# Reading a Minibinder Interface on an Amidohydrolase-Related Protein, One Mutant at a Time

The target is an amidohydrolase-related domain-containing protein from Actinomycetes, and the binder is a 68-residue minibinder.

Target sequence: MSAQTPAWPSPGSPALDVLDRRTPPPEFVDAHAHLGPYSLFFIPDHGAADLVRVMDRCGVARTLLSSHLAIQCDAAAGNDATAAAVAAFPDRLAGYLVVNPWQDPVAELSRWAGDPRFAGIKLHPSLHEYRLTGPRYRPVWEYAAERRCPVLTHTTSGLPYDDPAMVGEVAGRYPEVTILAGHSGLFRAGFDDAIEVARRHPNVVLELCGSFMHGDEISRMVGEVGSGQVVFGSDVPFIDLRMSLGRVIFARLSEADRRAVLGGTMRRVLATAPRAA

Starting binder sequence: SRSERIAEAAFARLRTGDASDPAALTRLFDQSIEILSGILFGDDEKEAREGADWIREAIAIIQEKMSQ

Here is the predicted structure of the unmutated complex.
């Protein structure tokens, strides 16, 4: 009841910082962003330097990103671009290694094995038209289990490739792997499915970016599964980083939960995957 | 200005929202906050100040409606 009524920001809330025209302390972690142009629609400038500039303005200390080129076209070339972007801003950016199930997953995993510029793996089963549970992804799950690195996967409820139920299947098989359910099922009807999977599987973390995610759903997800299983993601540049932040900054959350969703949870996820030797 | 027109459209929806349906009103607030947050974090200092003032007003509107 009171959780649904927006309250005036408490002392110490980042909402108060931004309303008083202060940049929040640089503590936020963005678990889901992209590098490079997207072939289907025009999106704003999204080079690494432009991203870091916006991060500075918004209090985002660290962004994890994957290459559109790697997802849509050429995994090897796109992962090279991610590695270069991270090398240019190693204290601000970290990469997801994109694995395309049709472009030699074993070779690509081997090529980057142990490289600190990649903090996790990105999968897009729907765009690659290959099911998350399929055998071409087995090297990914074995790699992630061995190295304790997180896997961010796109999820779309009701599609045959990355429905949240499939995340549940792999989470049960690989309980030592943290799986970030990208978009938490994408559509409002799918959020229920993703929540149920996260409730059953402590290694599944709900990731918040997407056009249908708003503050009421964020508050509900945190209430249902706890802030330790929820992470902020922007989907920049598809969604404006500032708008994505606002939906969490002004959501009806305790300040401890807000701090966790905006950074603490993802920092914990990353602490199990060595960044640098 | 264009930013003012965008903000006014968001407010028009919030101001006319039905207090007898708290869940729907909360959704209108959350959607308005996203638009206003884009303005708040804008490059222009005047625009950012306006965005902050608009968010303060949105909070006040929803609290007043929900307290009735």
């Amino acid at each position: 009841m009171s959780a649904q009524t927006p309250a005036w920001p408490s002392p110490g809330s980042p909402a108060l910082d931004v309303l008083d025209r202060r940049t929040p302390p640089p503590e936020f972690v963005d678990a889901h962003a992209h590098l490079g142009p997207y072939s289907l629609f025009f999106i704003p400038d999204h080079g690494a330097a432009d991203l870091v500039r916006v991060m500075d303005r918004c209090g985002v200390a660290r962004t994890l990103l994957s290459s559109h080129l790697a997802i849509q076209c050429d995994a090897a070339a796109g992962n090279d671009a991610t590695a270069a972007a991270v090398a240019a801003f190693p204290d601000r950016l970290a990469g997801y290694l994109v694995v395309n199930p049709w472009q030699d997953p074993v070779a690509e995993l081997s090529r980057w094995a142990g490289d600190p510029r990649f903090a996790g793996i990105k999968l897009h089963p729907s765009l690659h038209e290959y099911r998350l549970t399929g055998p071409r992804y087995r090297p990914v799950w074995e790699y992630a289990a061995e190295r304790r690195c997180p896997v961010l996967t796109h999820t779309t409820s009701g599609l045959p490739y990355d429905d949240p139920a499939m995340v549940g299947e792999v989470a049960g098989r690989y309980p030592e792997v943290t799986i970030l359910a990208g978009h938490s099922g994408l559509f409002r009807a799918g959020f229920d499915d993703a929540i149920e999977v996260a409730r059953r599987h402590p290694n599944v973390v709900l990731e918040l970016c997407g056009s249908f995610m708003h503050g009421d759903e964020i508050s509900r997800m945190v209430g249902e599964v706890g802030s330790g299983q929820v992470v902020f993601g922007s989907d920049v540049p598809f969604i404006d980083l500032r708008m994505s932040l606002g939906r969490v900054i002004f959501a009806r959350l305790s300040e401890a939960d807000r701090r966790a969703v905006l950074g603490g949870t993802m920092r914990r996820v990353l602490a199990t995957a060595p960044r640098a030797a | 200005s264009r930013s003012e027109r965008i903000a006014e459209a968001a407010f028009a929806r919030l101001r006319t929202g039905d207090a007898s349906d708290p869940a729907a009103l909360t959704r209108l607030f959350d959607q308005s906050i996203e638009i206003l947050s884009g303005i708040l974090f804008g490059d222009d200092e005047k625009e950012a100040r306006e965005g902050a003032d608009w968010i303060r007003e949105a909070i006040a509107i929803i609290q007043e409606k929900m307290s009735q």

The site combines greasy and charged surface. The target offers W8 and its neighboring loop, a patch around L16, V18 and L19, the R57/C58 pair, the H214 to E217 stretch, and a helix running from R242 to F250. The binder meets them with its second and third helices.

No binding was measured for anything described here: the structures and the outcomes are all computed predictions. Each mutant is compared with the incumbent, meaning the best design up to that point.

## The charged stretch of helix 2

The first mutant carried E34→Q + A52→L. In the starting design, binder E34, on helix 2, made a salt bridge with target R247 and a hydrogen bond to H214. A52, on helix 3, rested against L19. Carrying E34→Q + A52→L, the complex with the target was predicted to be far less stable than the incumbent, which stayed in place. Q34 touched only M243, L52 moved to L16 and D20, and the whole binder shifted. A likely factor is that neutral glutamine cannot form a salt bridge with R247, though the two mutations were not separated.

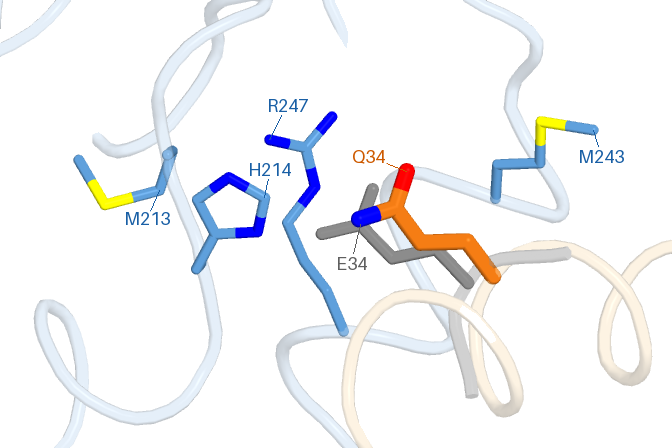
Close-up of E34→Q, with the old side chain in gray, the new one in orange and target residues M213, H214, M243 and R247 in blue. In every panel, a dashed line is a polar contact in that particular model; some don't hold up in repeat predictions, and the text doesn't count them.

Next came D30→W + L40→Y + F41→V, all on helix 2. D30 made a salt bridge with R252 and a hydrogen bond to the backbone of D216, despite sitting near that residue's like charge. L40 lay on V18, and F41 covered V18, C58 and R242. So here's the deal with the D30→W + L40→Y + F41→V variant: it was predicted to bind the target much worse, and the incumbent held. The model gave no trustworthy placement for the three new side chains, so their contacts cannot explain the result. Tryptophan does lack the charge to pair with R252, which may have contributed.

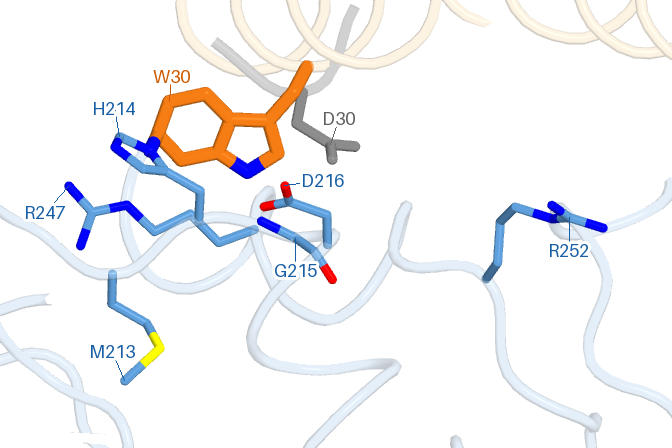
Close-up of D30→W, with target residues M213, H214, G215, D216, R247 and R252.

## The end of helix 3 and the W8 loop

The next mutant combined G42→S + I59→F + Q63→R. G42, in the loop between helices 2 and 3, only grazed R242. On helix 3, I59 sat on W8, and Q63 hydrogen-bonded to the backbone of P6. So, the G42→S + I59→F + Q63→R variant versus the incumbent: the variant was predicted to bind tighter, and all three mutations were carried forward. F59 now reached A7, W8, P9 and F250, while S42 lightly met R57 and R242. R63 had no lasting contact. The larger aromatic surface at 59 probably helped, but the trial did not isolate it.

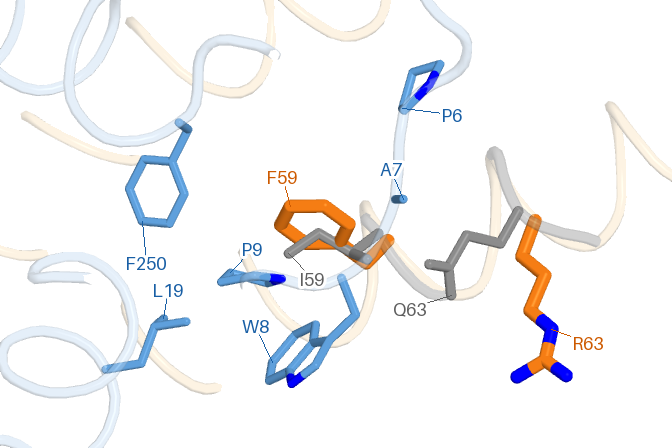
Close-up of I59→F and Q63→R, with target residues P6, A7, W8, P9, L19 and F250.

D30→E + R49→I + M66→E followed. D30 still held its salt bridge with R252, R49 on helix 3 lay against R21 in spite of the matching charge, and M66, near the binder's end, covered T5 and P6. Carrying D30→E + R49→I + M66→E, the complex with the target was predicted to be less stable than the incumbent, which was kept. E30 retained the hydrogen bond to D216's backbone but lost the salt bridge with R252. I49 hardly met R21, and E66 hydrogen-bonded to T5 but left P6. The missing salt bridge is one plausible cause among the three changes.

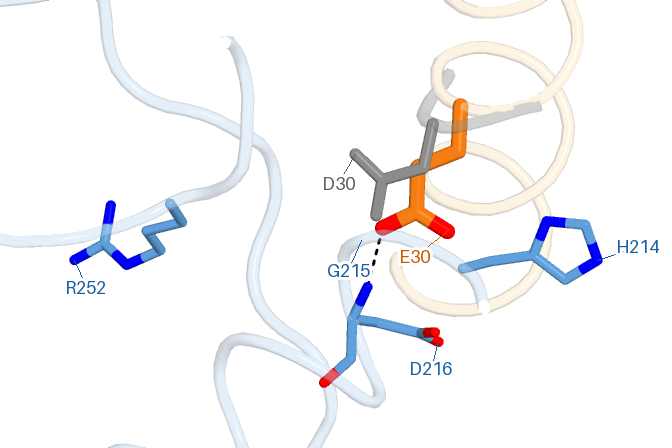
Close-up of D30→E, with target residues H214, G215, D216 and R252.

## Where helices 2 and 3 share the work

The following mutant carried E34→L + R49→W + R56→F. E34 was still paired with R247 and H214, and R49 lay on R21. R56, on helix 3, made a salt bridge with D20, bonded to the backbone of L19 and touched W8. So here's the deal with the E34→L + R49→W + R56→F variant: it was predicted to bind the target much worse, and the incumbent remained. L34 met only M243, F56 kept only W8, and W49 stayed on R21. Uncharged side chains cannot replace the salt bridges at 34 and 56, which probably mattered.

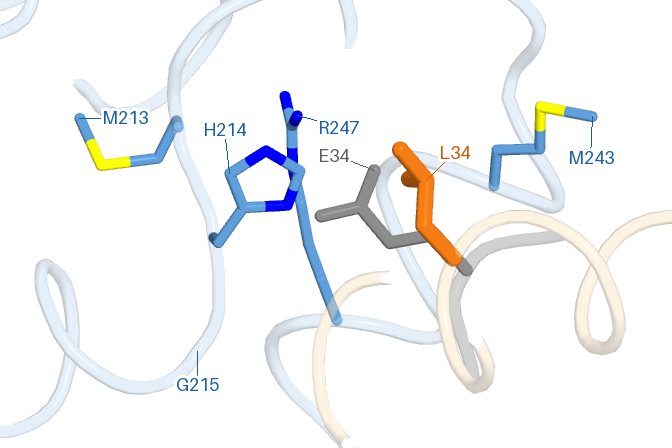
Close-up of E34→L, with target residues M213, H214, G215, M243 and R247.

Helix 3 changed again with R49→E + A52→D, at the positions facing R21 and L19. So, the R49→E + A52→D variant versus the incumbent: the variant was predicted to bind far more weakly, and it was dropped. E49 made no lasting contact, even with the oppositely charged R21 nearby. D52 stayed against L19, where a charged group probably suits a greasy neighbor poorly. R56 also lost its bond to L19's backbone.

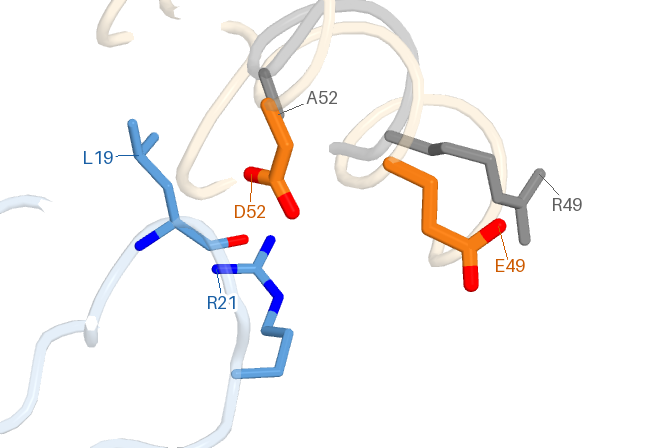
Close-up of R49→E and A52→D, with target residues L19 and R21.

I35→Y + F41→Y + I55→A came next. I35 scarcely met M243. F41 covered V18, C58, R242, L245 and I249, and I55, on helix 3, filled space beside L19 and F250. Carrying I35→Y + F41→Y + I55→A, the complex with the target was predicted to be less stable than the incumbent, which stayed. Y41 lost L245 and I249, A55 lost F250 and most of L19, and Y35 changed little. Alanine's smaller size probably explains the gap at 55; the share due to each mutation is unknown.

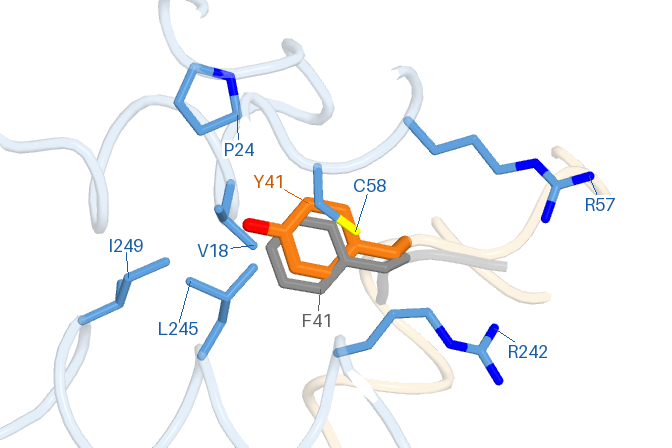
Close-up of F41→Y, with target residues V18, P24, R57, C58, R242, L245 and I249.

## The far end of helix 2, beside R242 and M243

Q31→E + G38→T + D53→G was tried next. Q31 lay on H214, G38 made slight contact with R242 and M243, and D53 had no steady target contact. So here's the deal with the Q31→E + G38→T + D53→G variant: it was predicted to bind the target better, and all three mutations joined the incumbent. T38 rested on M243, and its backbone hydrogen-bonded to R242. E31 had less contact with H214 than before, and G53 still had none. Threonine has a side chain to offer M243 where glycine has none, a reasonable but unisolated explanation.

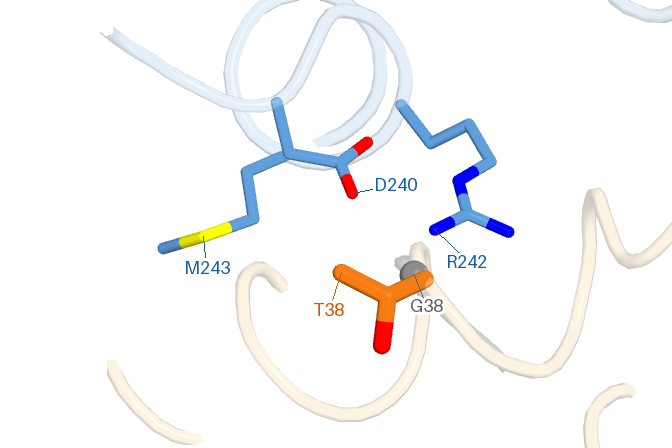
Close-up of G38→T, with target residues D240, R242 and M243.

I33→Y + E34→R then altered two neighbors on helix 2. I33 sat on F250, and E34 kept its bonds to R247 and H214. So, the I33→Y + E34→R variant versus the incumbent: the variant was predicted to bind far more weakly, and the incumbent survived. Y33 stayed on F250, but R34 faced R247 with the same charge. That repulsion is a likely contributor. Binder R27 also lost its salt bridge with E217.

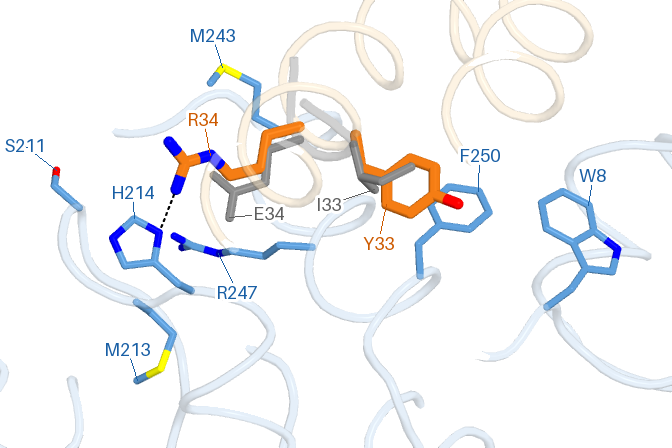
Close-up of I33→Y and E34→R, with target residues W8, S211, M213, H214, M243, R247 and F250.

Another mutant had E31→Q + T38→L + I55→V. E31 only skimmed H214, T38 held R242 and M243, and I55 lay on L19 and F250. Carrying E31→Q + T38→L + I55→V, the complex with the target was predicted to be about as stable as the incumbent, so the incumbent was left unchanged. Q31 regained H214, L38 added D240 while keeping M243 and the backbone bond to R242, and V55 kept both partners. The similar contacts fit the similar outcome.

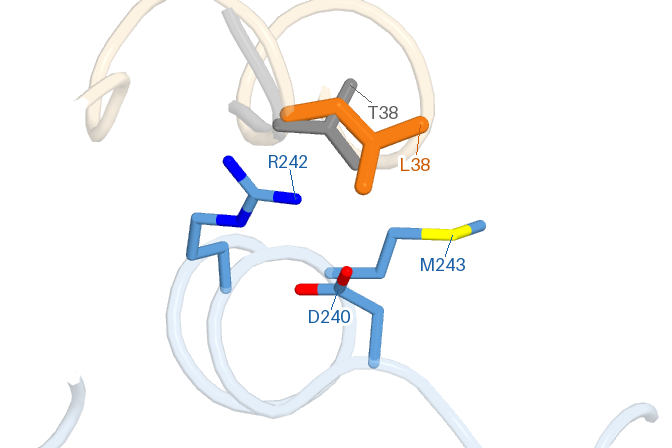
Close-up of T38→L, with target residues D240, R242 and M243.

## The W8 loop and the two ends of the contact

A10→L + F59→L paired a helix 1 position that had no steady target contact with the phenylalanine lying on A7, W8, P9 and F250. So here's the deal with the A10→L + F59→L variant: it was predicted to bind the target better, and both mutations were carried forward. L10 still did not meet the target, and L59 touched only P9 and L16. Elsewhere, F29 moved from P6 to W8 and L40 gained L19. Those contacts do not clearly explain the gain.

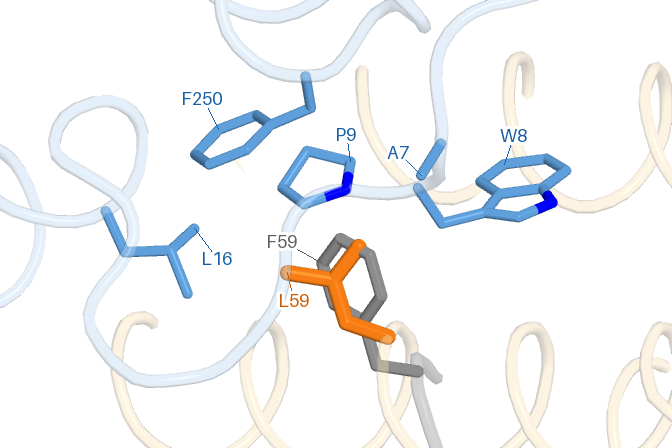
Close-up of F59→L, with target residues A7, W8, P9, L16 and F250.

Then came E31→D + T38→F + R49→L. E31 still only skimmed H214, T38 held R242 and M243, and R49 now had no steady contact. So, the E31→D + T38→F + R49→L variant versus the incumbent: the variant was predicted to bind far more weakly, and it was set aside. F38 touched D240 and R242 but lost M243 and the backbone bond. D31 was little changed, and L49 lay on R21. Phenylalanine's bulk may fit poorly at 38, but the contacts do not fully account for so large a drop.

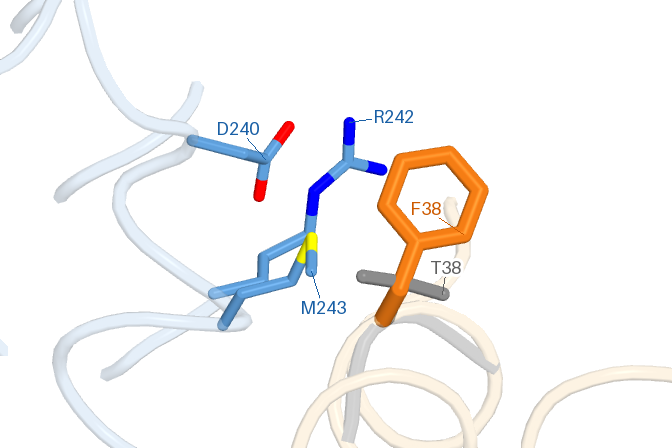
Close-up of T38→F, with target residues D240, R242 and M243.

R27→P + I62→V affected opposite ends of the contact. R27, on helix 2, made salt bridges with D216 and E217 and lay on H214, although R188 was close by. I62, on helix 3, covered W8. Carrying R27→P + I62→V, the complex with the target was predicted to be less stable than the incumbent, which was retained. Neither P27 nor V62 kept a steady target contact. Proline has no charge to pair with the two acids, a probable part of the loss.

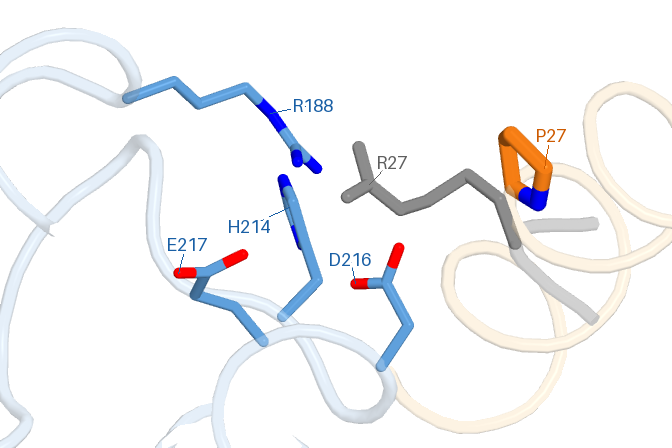
Close-up of R27→P, with target residues R188, H214, D216 and E217.

The last mutant carried R27→I + E45→M + R63→V. R27 held the same acids, E45 had no steady contact, and R63, now engaged, lay on W8 and S10 and hydrogen-bonded to P9's backbone. So here's the deal with the R27→I + E45→M + R63→V variant: it was predicted to bind the target worse, and the incumbent stood. I27 scarcely met D216, V63 only grazed W8, and M45 lightly met R21 and R57. Losing the polar reach of both arginines probably hurt, in proportions unknown.

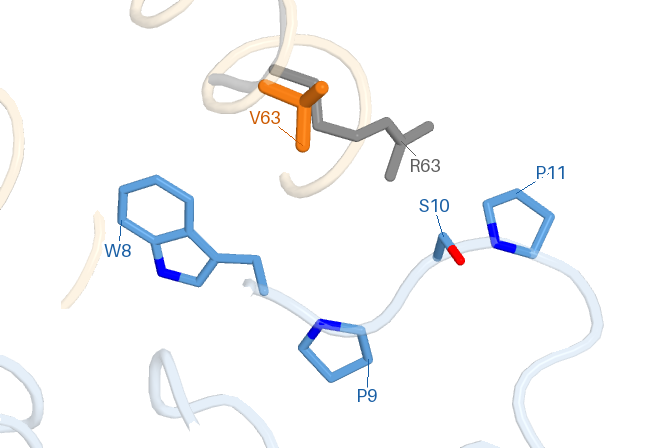
Close-up of R63→V, with target residues W8, P9, S10 and P11.

## The design that remained

The best design was therefore the one that gained A10→L + F59→L. Relative to the start, it carries A10→L, Q31→E, G38→T, G42→S, D53→G, I59→L and Q63→R, and it is predicted to bind far better.

Final binder sequence: SRSERIAEALFARLRTGDASDPAALTRLFDESIEILSTILFSDDEKEAREGAGWIREALAIIREKMSQ

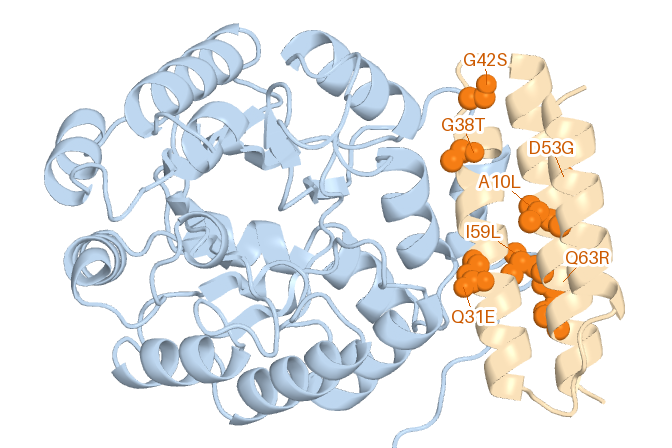
The whole final complex, with the target in pale blue, the binder in pale orange and the side chains that differ from the start as orange spheres.

## What this target wants from a binder

The predictions favor a charged row on helix 2: arginine at 27 for D216 and E217, aspartate at 30 for R252, and glutamate at 34 for R247 and H214. Every replacement tried at these positions came in a losing set, including the longer acid at 30 and the neutral, greasy and reversed-charge choices at 34. On helix 3, arginine at 56 appears to serve D20 in the same way.

Between these charges, the predictions favor greasy side chains: phenylalanine at 41 over the V18, C58 and L245 patch, and isoleucine or valine at 55 against L19 and F250. Small alanine at 52 looks safer than leucine or aspartate. At 38, threonine and leucine seem interchangeable, while phenylalanine is doubtful. Near the W8 loop, leucine at 59 and arginine at 63 belong to the best design, though neither was tested alone.

What to avoid, then, is removing or reversing a charge that has a partner, putting a charge against L19, or shrinking the greasy contacts. Since every mutant combined several mutations, these remain predicted tendencies, not isolated effects.